# Shaping a minibinder for a Streptomyces acetyltransferase

How does a small protein grip a surface that is both charged and oily? This site on an acetyltransferase from Streptomyces mixes exposed β-strand backbone and small nonpolar side chains with arginines and aspartates. Covering the nonpolar groups is favorable, but any polar group taken out of water needs a new partner.

Target sequence: MPDLWISTDACGLGPYRSDLLETYWKWEQDPFSMLGHGRRVPLSLEHRKDWLDRQLKDDGQIRFTVYDLASATPVPAGFAVLDLDHTRQTAEYALLVAPKSRGKGLGRHATRLTVDYGFHVSGLHAISLRVLTPHVTARAIYRACGFREAGRLRSAGVWLGARCDEEVMDMVPADFVGPSMVSRYINSSPIQA

Starting binder, 63 residues: MKRPEVTPEREAFVKKMEDDFNAFIRREFGDKFHVTFMPDAPLAISIKLMLNLVRRLEREAAQ

This is the structural model for those sequences.
């Protein structure tokens, strides 16, 4: 059983797993993943390893493995990232759902769990993300989780060969929708400090 | 934490910040990008957006 830090019935978040590095890399090379994240050039596995090793040493990011909990054994289904700004106590959120795991509502669950962790464990004052405006499915998911437009960069992205806007969306703790899974865990524990 | 209240004064401030930043970017880097800011966004997010854009433009100019 993988270690899950926070979960719903359908989705769990656990720590980064170094044994999944190649799997994460393969998910990133999927053309739809590259399009959604605005990446134009495939990254070699070697360069990915080098970059990630530096990020993990800097404590600049919180990285989660996303798990699909539909089966008896949790299945790795993506990753989520909070890219921290320690000075401002903010983070930029990024999500990747594995190609085979898309269309199951995991993006909404993972987003809600990640912002829950960010606000209620990490104490962040705000969480933001960037999304290309033609990515209507992602934007709808983020709005359903409580994100709203915070700003826009005109013609900053490319979608299927055409220039498009890049939207910055954000949340503050007061925007968090529904009960916190962190709060439930703490309140239900018989042993507290 | 709550979002900032959007008063007429805040709206005017955010609009002036947007206009001044876009004018600066055009002067320093050309008419490549244009930014909008929502008045109810925390200033920390608007500042981060500005910093990210400046860093992006500086990297591109160095190529």
């Amino acid at each position: 059983m993988p270690d899950l830090w926070i979960s719903t019935d359908a989705c769990g978040l656990g720590p980064y797993r170094s044994d999944l590095l190649e799997t994460y890399w393969k998910w990133e090379q999927d053309p739809f993943s590259m399009l959604g994240h605005g990446r134009r050039v495939p990254l070699s596995l070697e360069h990915r390893k080098d970059w990630l090793d530096r990020q993990l040493k800097d404590d600049g990011q919180i990285r989660f493995t996303v798990y699909d909990l539909a089966s008896a054994t949790p299945v790795p289904a993506g990753f989520a990232v909070l890219d921290l700004d320690h000075t401002r106590q903010t983070a930029e959120y990024a999500l990747l759902v594995a190609p085979k795991s898309r269309g199951k509502g995991l993006g909404r669950h993972a987003t809600r769990l990640t912002v829950d962790y960010g606000f209620h464990v990490s104490g962040l004052h705000a969480i933001s993300l960037r999304v290309l405006t033609p990515h209507v499915t992602a934007r709808a998911i983020y709005r359903a989780c409580g994100f709203r437009e915070a700003g826009r960069l005109r013609s900053a992205g490319v979608w299927l060969g055409a220039r498009c806007d890049e939207e910055v969306m954000d949340m503050v703790p007061a925007d968090f929708v529904g009960p916190s899974m962190v709060s439930r865990y703490i309140n239900s524990s018989p042993i507290q400090a | 934490m709550k979002r900032p209240e959007v008063t007429p004064e805040r709206e005017a401030f955010v609009k002036k910040m947007e206009d001044d930043f876009n004018a600066f970017i055009r002067r320093e880097f050309g008419d490549k990008f244009h930014v909008t800011f929502m008045p109810d966004a925390p200033l920390a997010i608007s500042i981060k957006l500005m910093l990210n854009l400046v860093r992006r433009l500086e990297r591109e100019a160095a190529q």

All structures and binding changes here are computational predictions rather than experimental observations. Each variant makes one substitution in the working design, meaning the best binder so far, and is compared with it. Substitutions are always in the binder.

## The loop after the strand, and the helices

Binder M38, in a loop, lies against target E149 and A150 and shares a backbone hydrogen bond with A150. What does M38→I do?

Result: The variant underperforms the starting design by a wide margin in silico. It has no reliable docked structure. Isoleucine branches next to the backbone and may crowd a spot that flexible methionine fits.

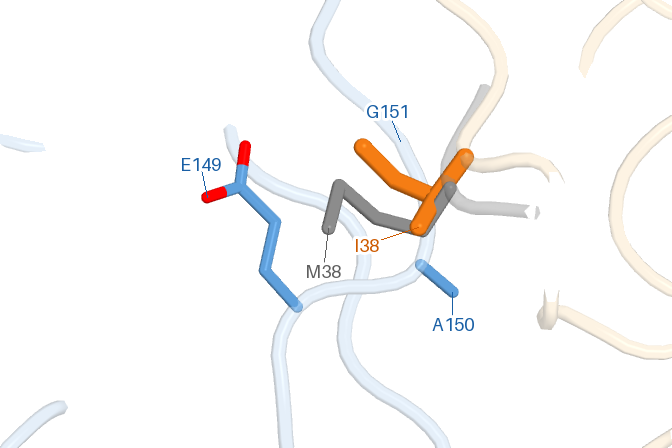
M38→I beside target E149, A150 and G151, with the old side chain gray, the new one orange and target residues blue. These views use one predicted model apiece and draw its polar contacts as dashes; a bond that most other predictions lack is treated as absent in the text.

Binder A23, in the first helix, has no consistent contact with the target. Does A23→E matter?

Result: It underperforms in silico, and its placement on the target becomes uncertain. Interface contacts do not explain the loss.

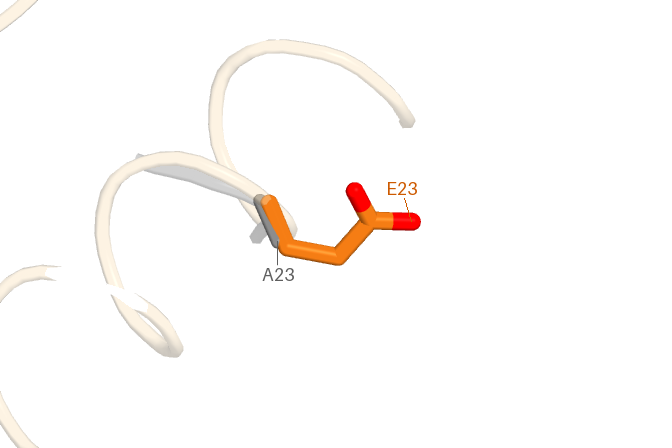
A23→E, with no target residue near enough to draw.

Binder L51, in the second helix, also lacks a regular target partner. What follows from L51→E?

Result: This variant greatly outperforms the start in silico and becomes the working design. E51 forms a salt bridge with target R88, which probably outweighs its proximity to negatively charged target D85. Binder A44, I45 and K48 also gain packing against target R88, T90 and D85, respectively, while binder L49 loses touch with target G151.

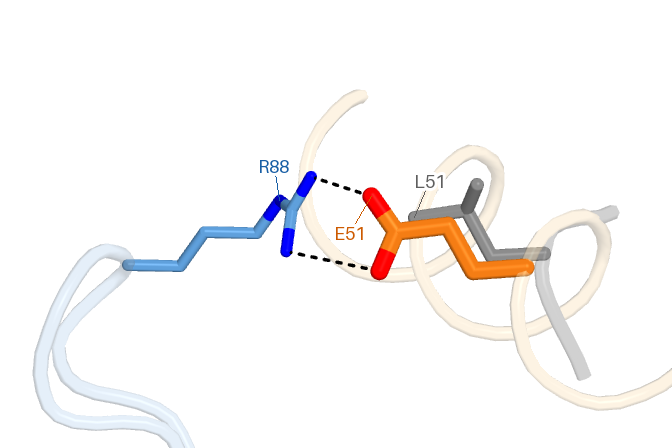
L51→E beside target R88.

## The N-terminal loop

Binder R3 forms salt bridges with target D170 and D175 and a hydrogen bond to the D170 backbone. It also rests against target V172 and the like-charged R148. How does R3→V fare?

Result: In silico, it underperforms severely, with no dependable binding position. Valine has neither arginine's reach nor its charge, so the likely cause is the loss of those polar links.

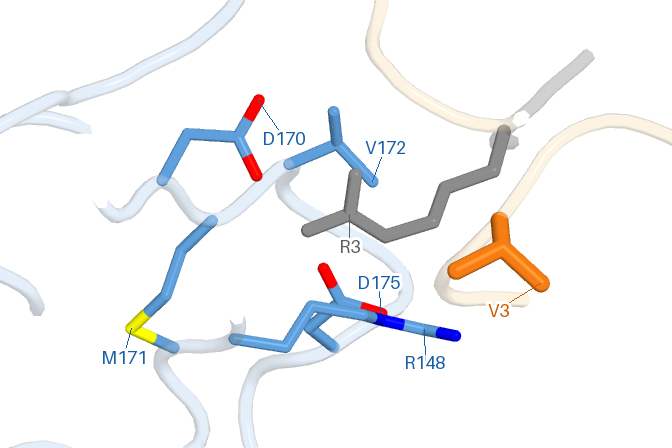
R3→V laid onto the earlier design's pose, with target R148, D170, M171, V172 and D175.

## Along the second helix

Binder L53 nestles against target L153. What happens with L53→Y?

Result: The two designs are about level in silico, so L53 stays. Tyrosine keeps the L153 contact, while binder F33 gains contact with target R163 and binder L49 with target G151. Extra contacts need not improve predicted binding.

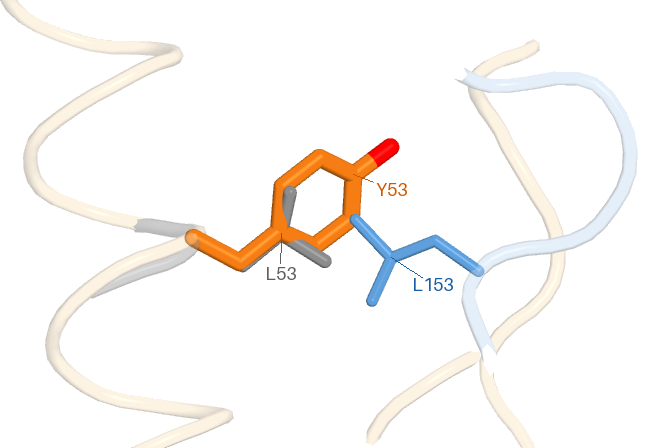
L53→Y beside target L153.

Binder I45 sits among target T90, A126, S128 and D170. What is the effect of I45→L?

Result: The variant heavily underperforms in silico. The binder docks differently, with L45 against target I6, Y117 and I186. Since leucine and isoleucine are isomers, the original patch appears to select for shape as well as oiliness.

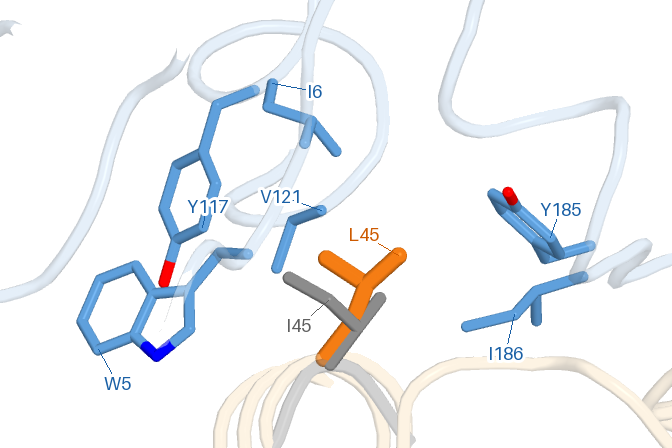
I45→L with the old binder laid onto the new pose, near target W5, I6, Y117, V121, Y185 and I186.

Binder I47 only grazes target R88. How does I47→W compare?

Result: It underperforms by a large margin in silico, and no trustworthy complex emerges. Tryptophan can stack against arginine, but here its bulk may disturb the helix or its approach to the target.

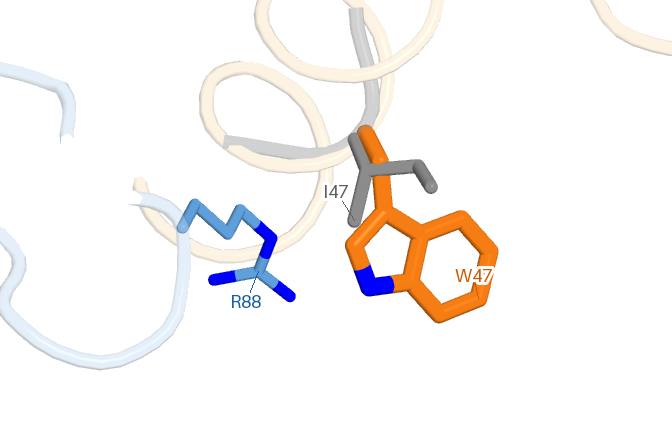
I47→W laid onto the earlier design's pose, with target R88.

Back at binder L53, the partner of target L153, what does L53→W do?

Result: Tryptophan strongly underperforms leucine in silico. It still meets L153, but the binder shifts: F33 loses target A156, and I45 loses target S128 and D170. Because tyrosine is tolerated, the likely trouble is the size and shape of the double ring.

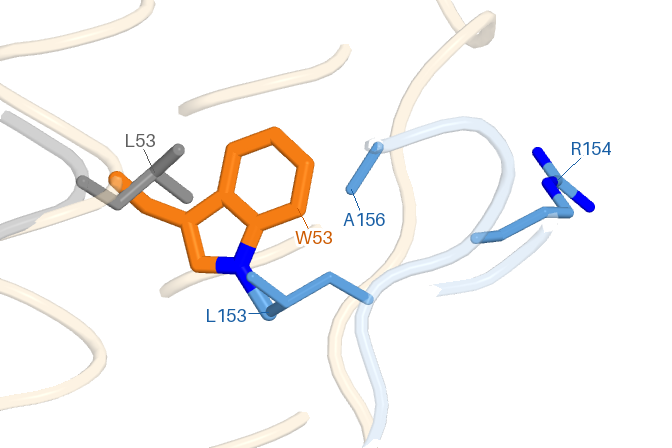
L53→W with target L153, R154 and A156.

Binder R56 donates a hydrogen bond to the backbone of target A156. What comes of R56→P?

Result: In silico, the variant underperforms markedly. P56 has no lasting target contact, and binder K48 stops packing against target D85. Proline cannot replace the hydrogen bond and, lacking a backbone NH, may also distort the helix.

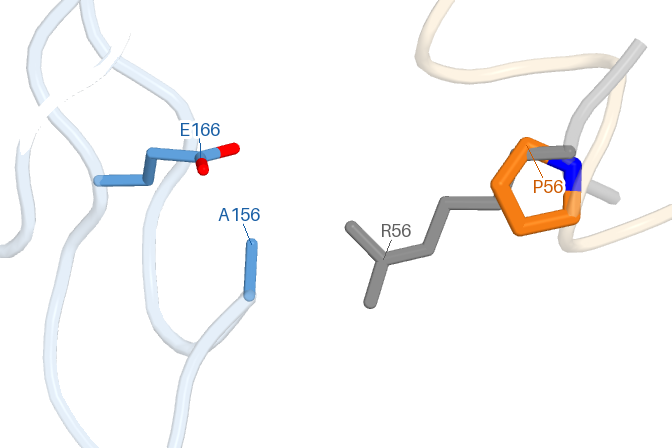
R56→P with target A156 and E166.

## The paired strands

Binder T36, in the short strand, pairs backbone to backbone with target R152. How does T36→L perform?

Result: It greatly underperforms the working design in silico. L36 keeps the backbone bond and adds packing against target R152 and R154. However, binder A44, I45 and L53 lose their respective contacts with target R88, T90 and L153, suggesting that the local gain unseats the second helix.

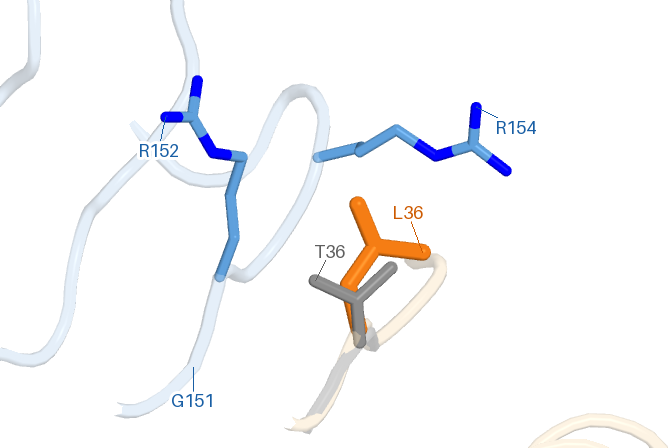
T36→L with target G151, R152 and R154.

## Around the target's arginines

Binder E51 pairs with target R88 and lies near target D85. What does E51→D, which keeps the charge, change?

Result: Aspartate underperforms glutamate by far in silico. D51 holds no steady partner, and binder K48 loses its packing against D85. A side chain shorter by one carbon seems unable to sustain the bridge to R88.

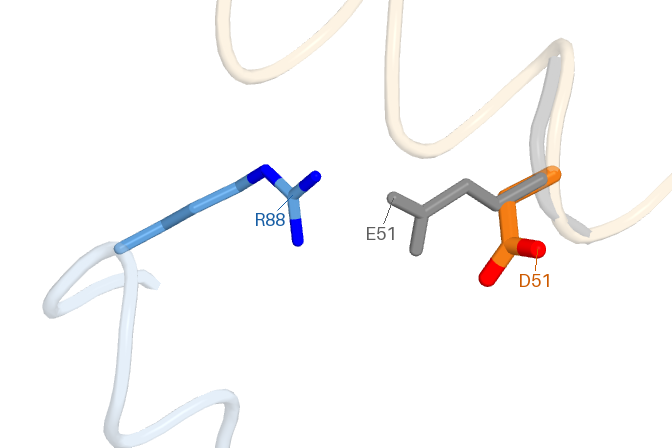
E51→D beside target R88.

Binder D40, in the loop before the second helix, makes a salt bridge with target R148. What about D40→E?

Result: This variant underperforms sharply in silico and cannot be placed with confidence. The extra carbon may misplace the carboxylate or unsettle the loop.

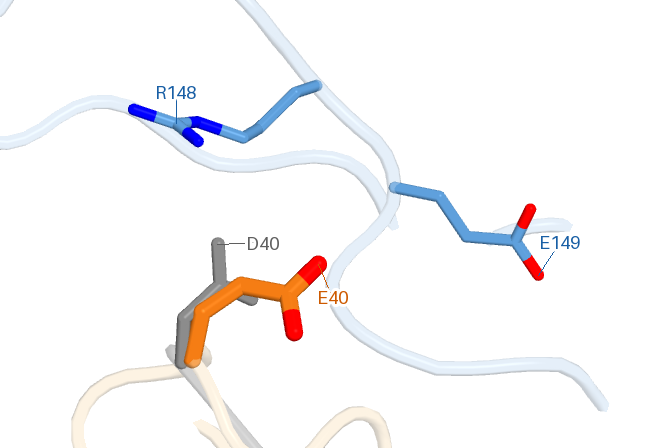
D40→E laid onto the earlier design's pose, with target R148 and E149.

Binder E51 has both an opposite charge, target R88, and a like charge, target D85, nearby. How does the neutral substitution E51→T fare?

Result: It underperforms in silico. The salt bridge disappears, as does the packing of binder K48 against D85. The loss is smaller than with aspartate, perhaps because threonine leaves no unpaired negative charge.

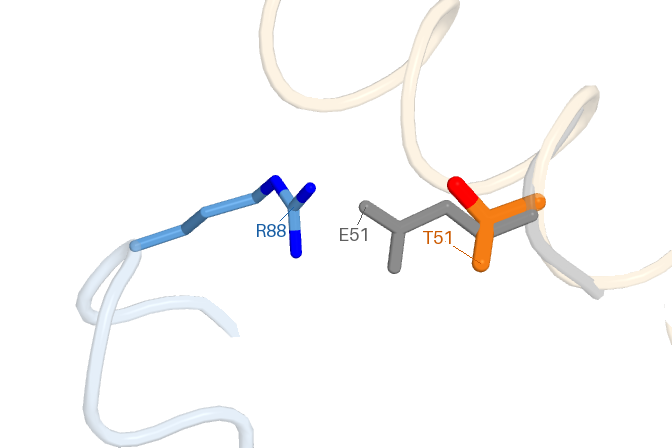
E51→T beside target R88.

## The face of the target's sheet

Binder L49, in the second helix, touches target L153 and V168. What is the effect of L49→I?

Result: The variant outperforms the working design in silico and replaces it, so I49 is carried forward with E51. I49 keeps the V168 contact and gives up L153. Its branching may fit the sheet better, though the contacts alone do not explain the gain.

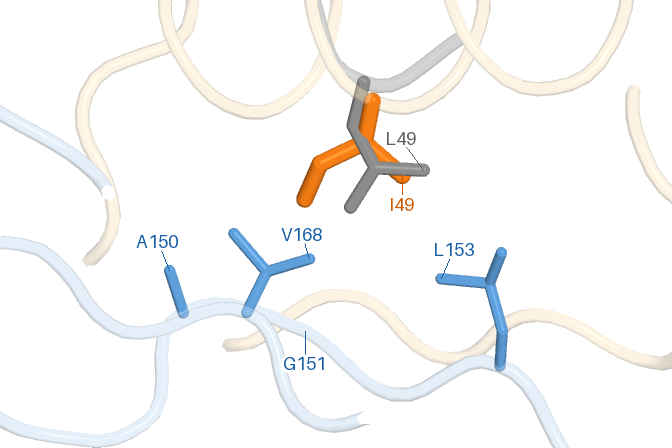
L49→I with target A150, G151, L153 and V168.

Binder F37, in the strand, lightly brushes target A150 and G151. What does F37→L do?

Result: Performance is essentially unchanged in silico, and F37 is retained. Leucine makes the same glancing contacts, while binder I49 picks up target A150. The aromatic ring appears to contribute little that leucine cannot.

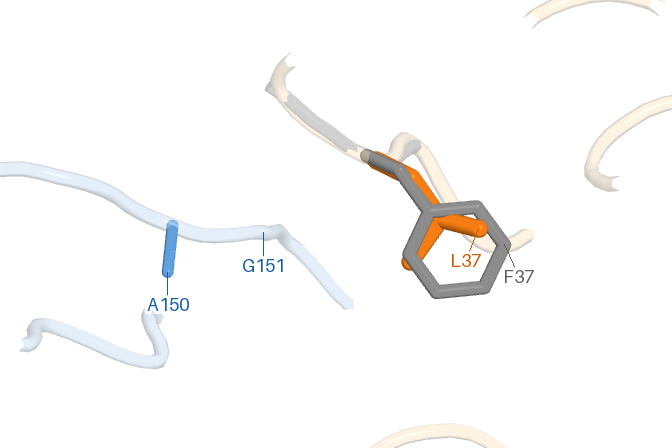
F37→L with target A150 and G151.

## The N-terminal loop and the start of the second helix

Binder R3 bridges to target D170 and D175 while lying against target R148 and V172. What happens when R3→E reverses its charge?

Result: The variant drastically underperforms in silico, with no well-defined docking. Glutamate could attract R148, but would probably be repelled by both aspartates. Together with the valine variant, this points to a need for a long, positive side chain.

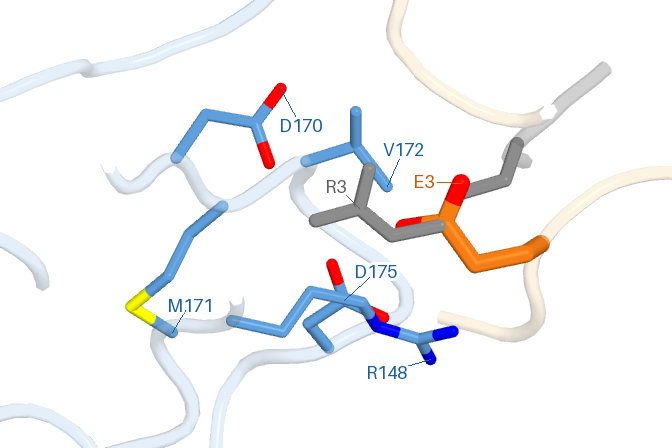
R3→E laid onto the earlier design's pose, with target R148, D170, M171, V172 and D175.

Binder A44 tucks against target R88. How does A44→V compare?

Result: Valine underperforms alanine by a wide margin in silico, leaving the binder's position unresolved. Its extra methyl groups may not fit so close to the target, and it is also a poorer helix former.

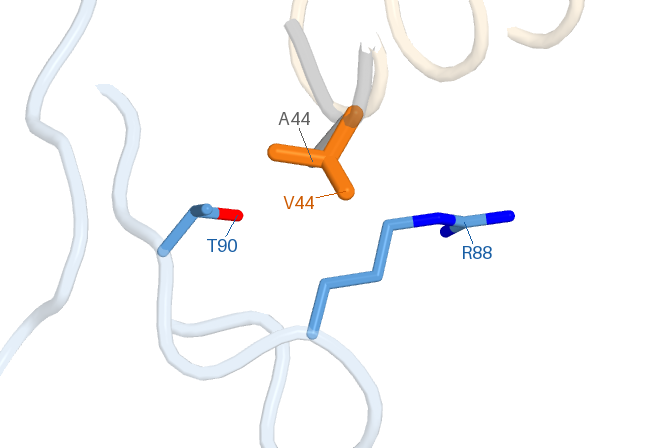
A44→V laid onto the earlier design's pose, with target R88 and T90.

## The whole interface

The best design overall combines L51→E and L49→I. It far outperforms the starting binder in silico, and its interface is predicted with confidence.

Final binder sequence: MKRPEVTPEREAFVKKMEDDFNAFIRREFGDKFHVTFMPDAPLAISIKIMENLVRRLEREAAQ

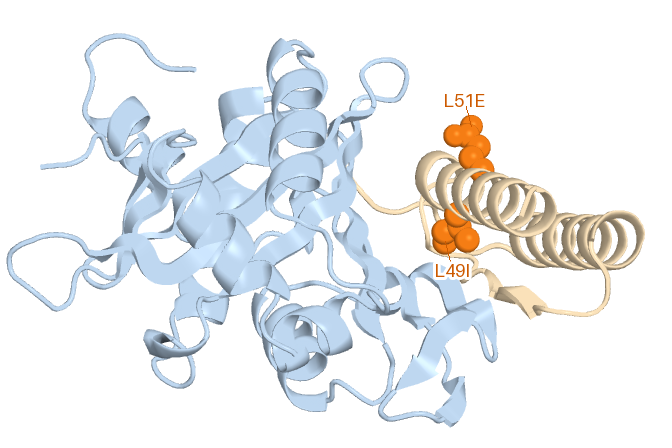
The final complex, with the target pale blue, the binder pale orange and the side chains from L49→I and L51→E as orange spheres.

## What this target wants from a binder

The predictions favor a binder that pairs with the target's strand, through backbone hydrogen bonds from binder H34, T36 and M38 to target R154, R152 and A150. Side chains matter here too: threonine is preferred to leucine at 36, and methionine to isoleucine at 38, while 37 accepts phenylalanine or leucine.

They also favor charges with the appropriate reach: arginine at binder position 3 for target D170 and D175, short aspartate at 40 for target R148, and longer glutamate at 51 for target R88. In the modelled complex, binder K48 adds a salt bridge to target D85, and binder R56 holds the backbone of target A156.

On the second helix, the favored packing comes from a small alanine at 44, isoleucines at 45 and 49, and leucine or tyrosine at 53. The predictions argue against tryptophan at 47 or 53, valine at 44, proline at 56, and removing the charge at 3 or 51. Even conservative substitutions deserve caution, since moving a branch at 45 or changing an acid's length at 40 or 51 greatly weakens predicted binding.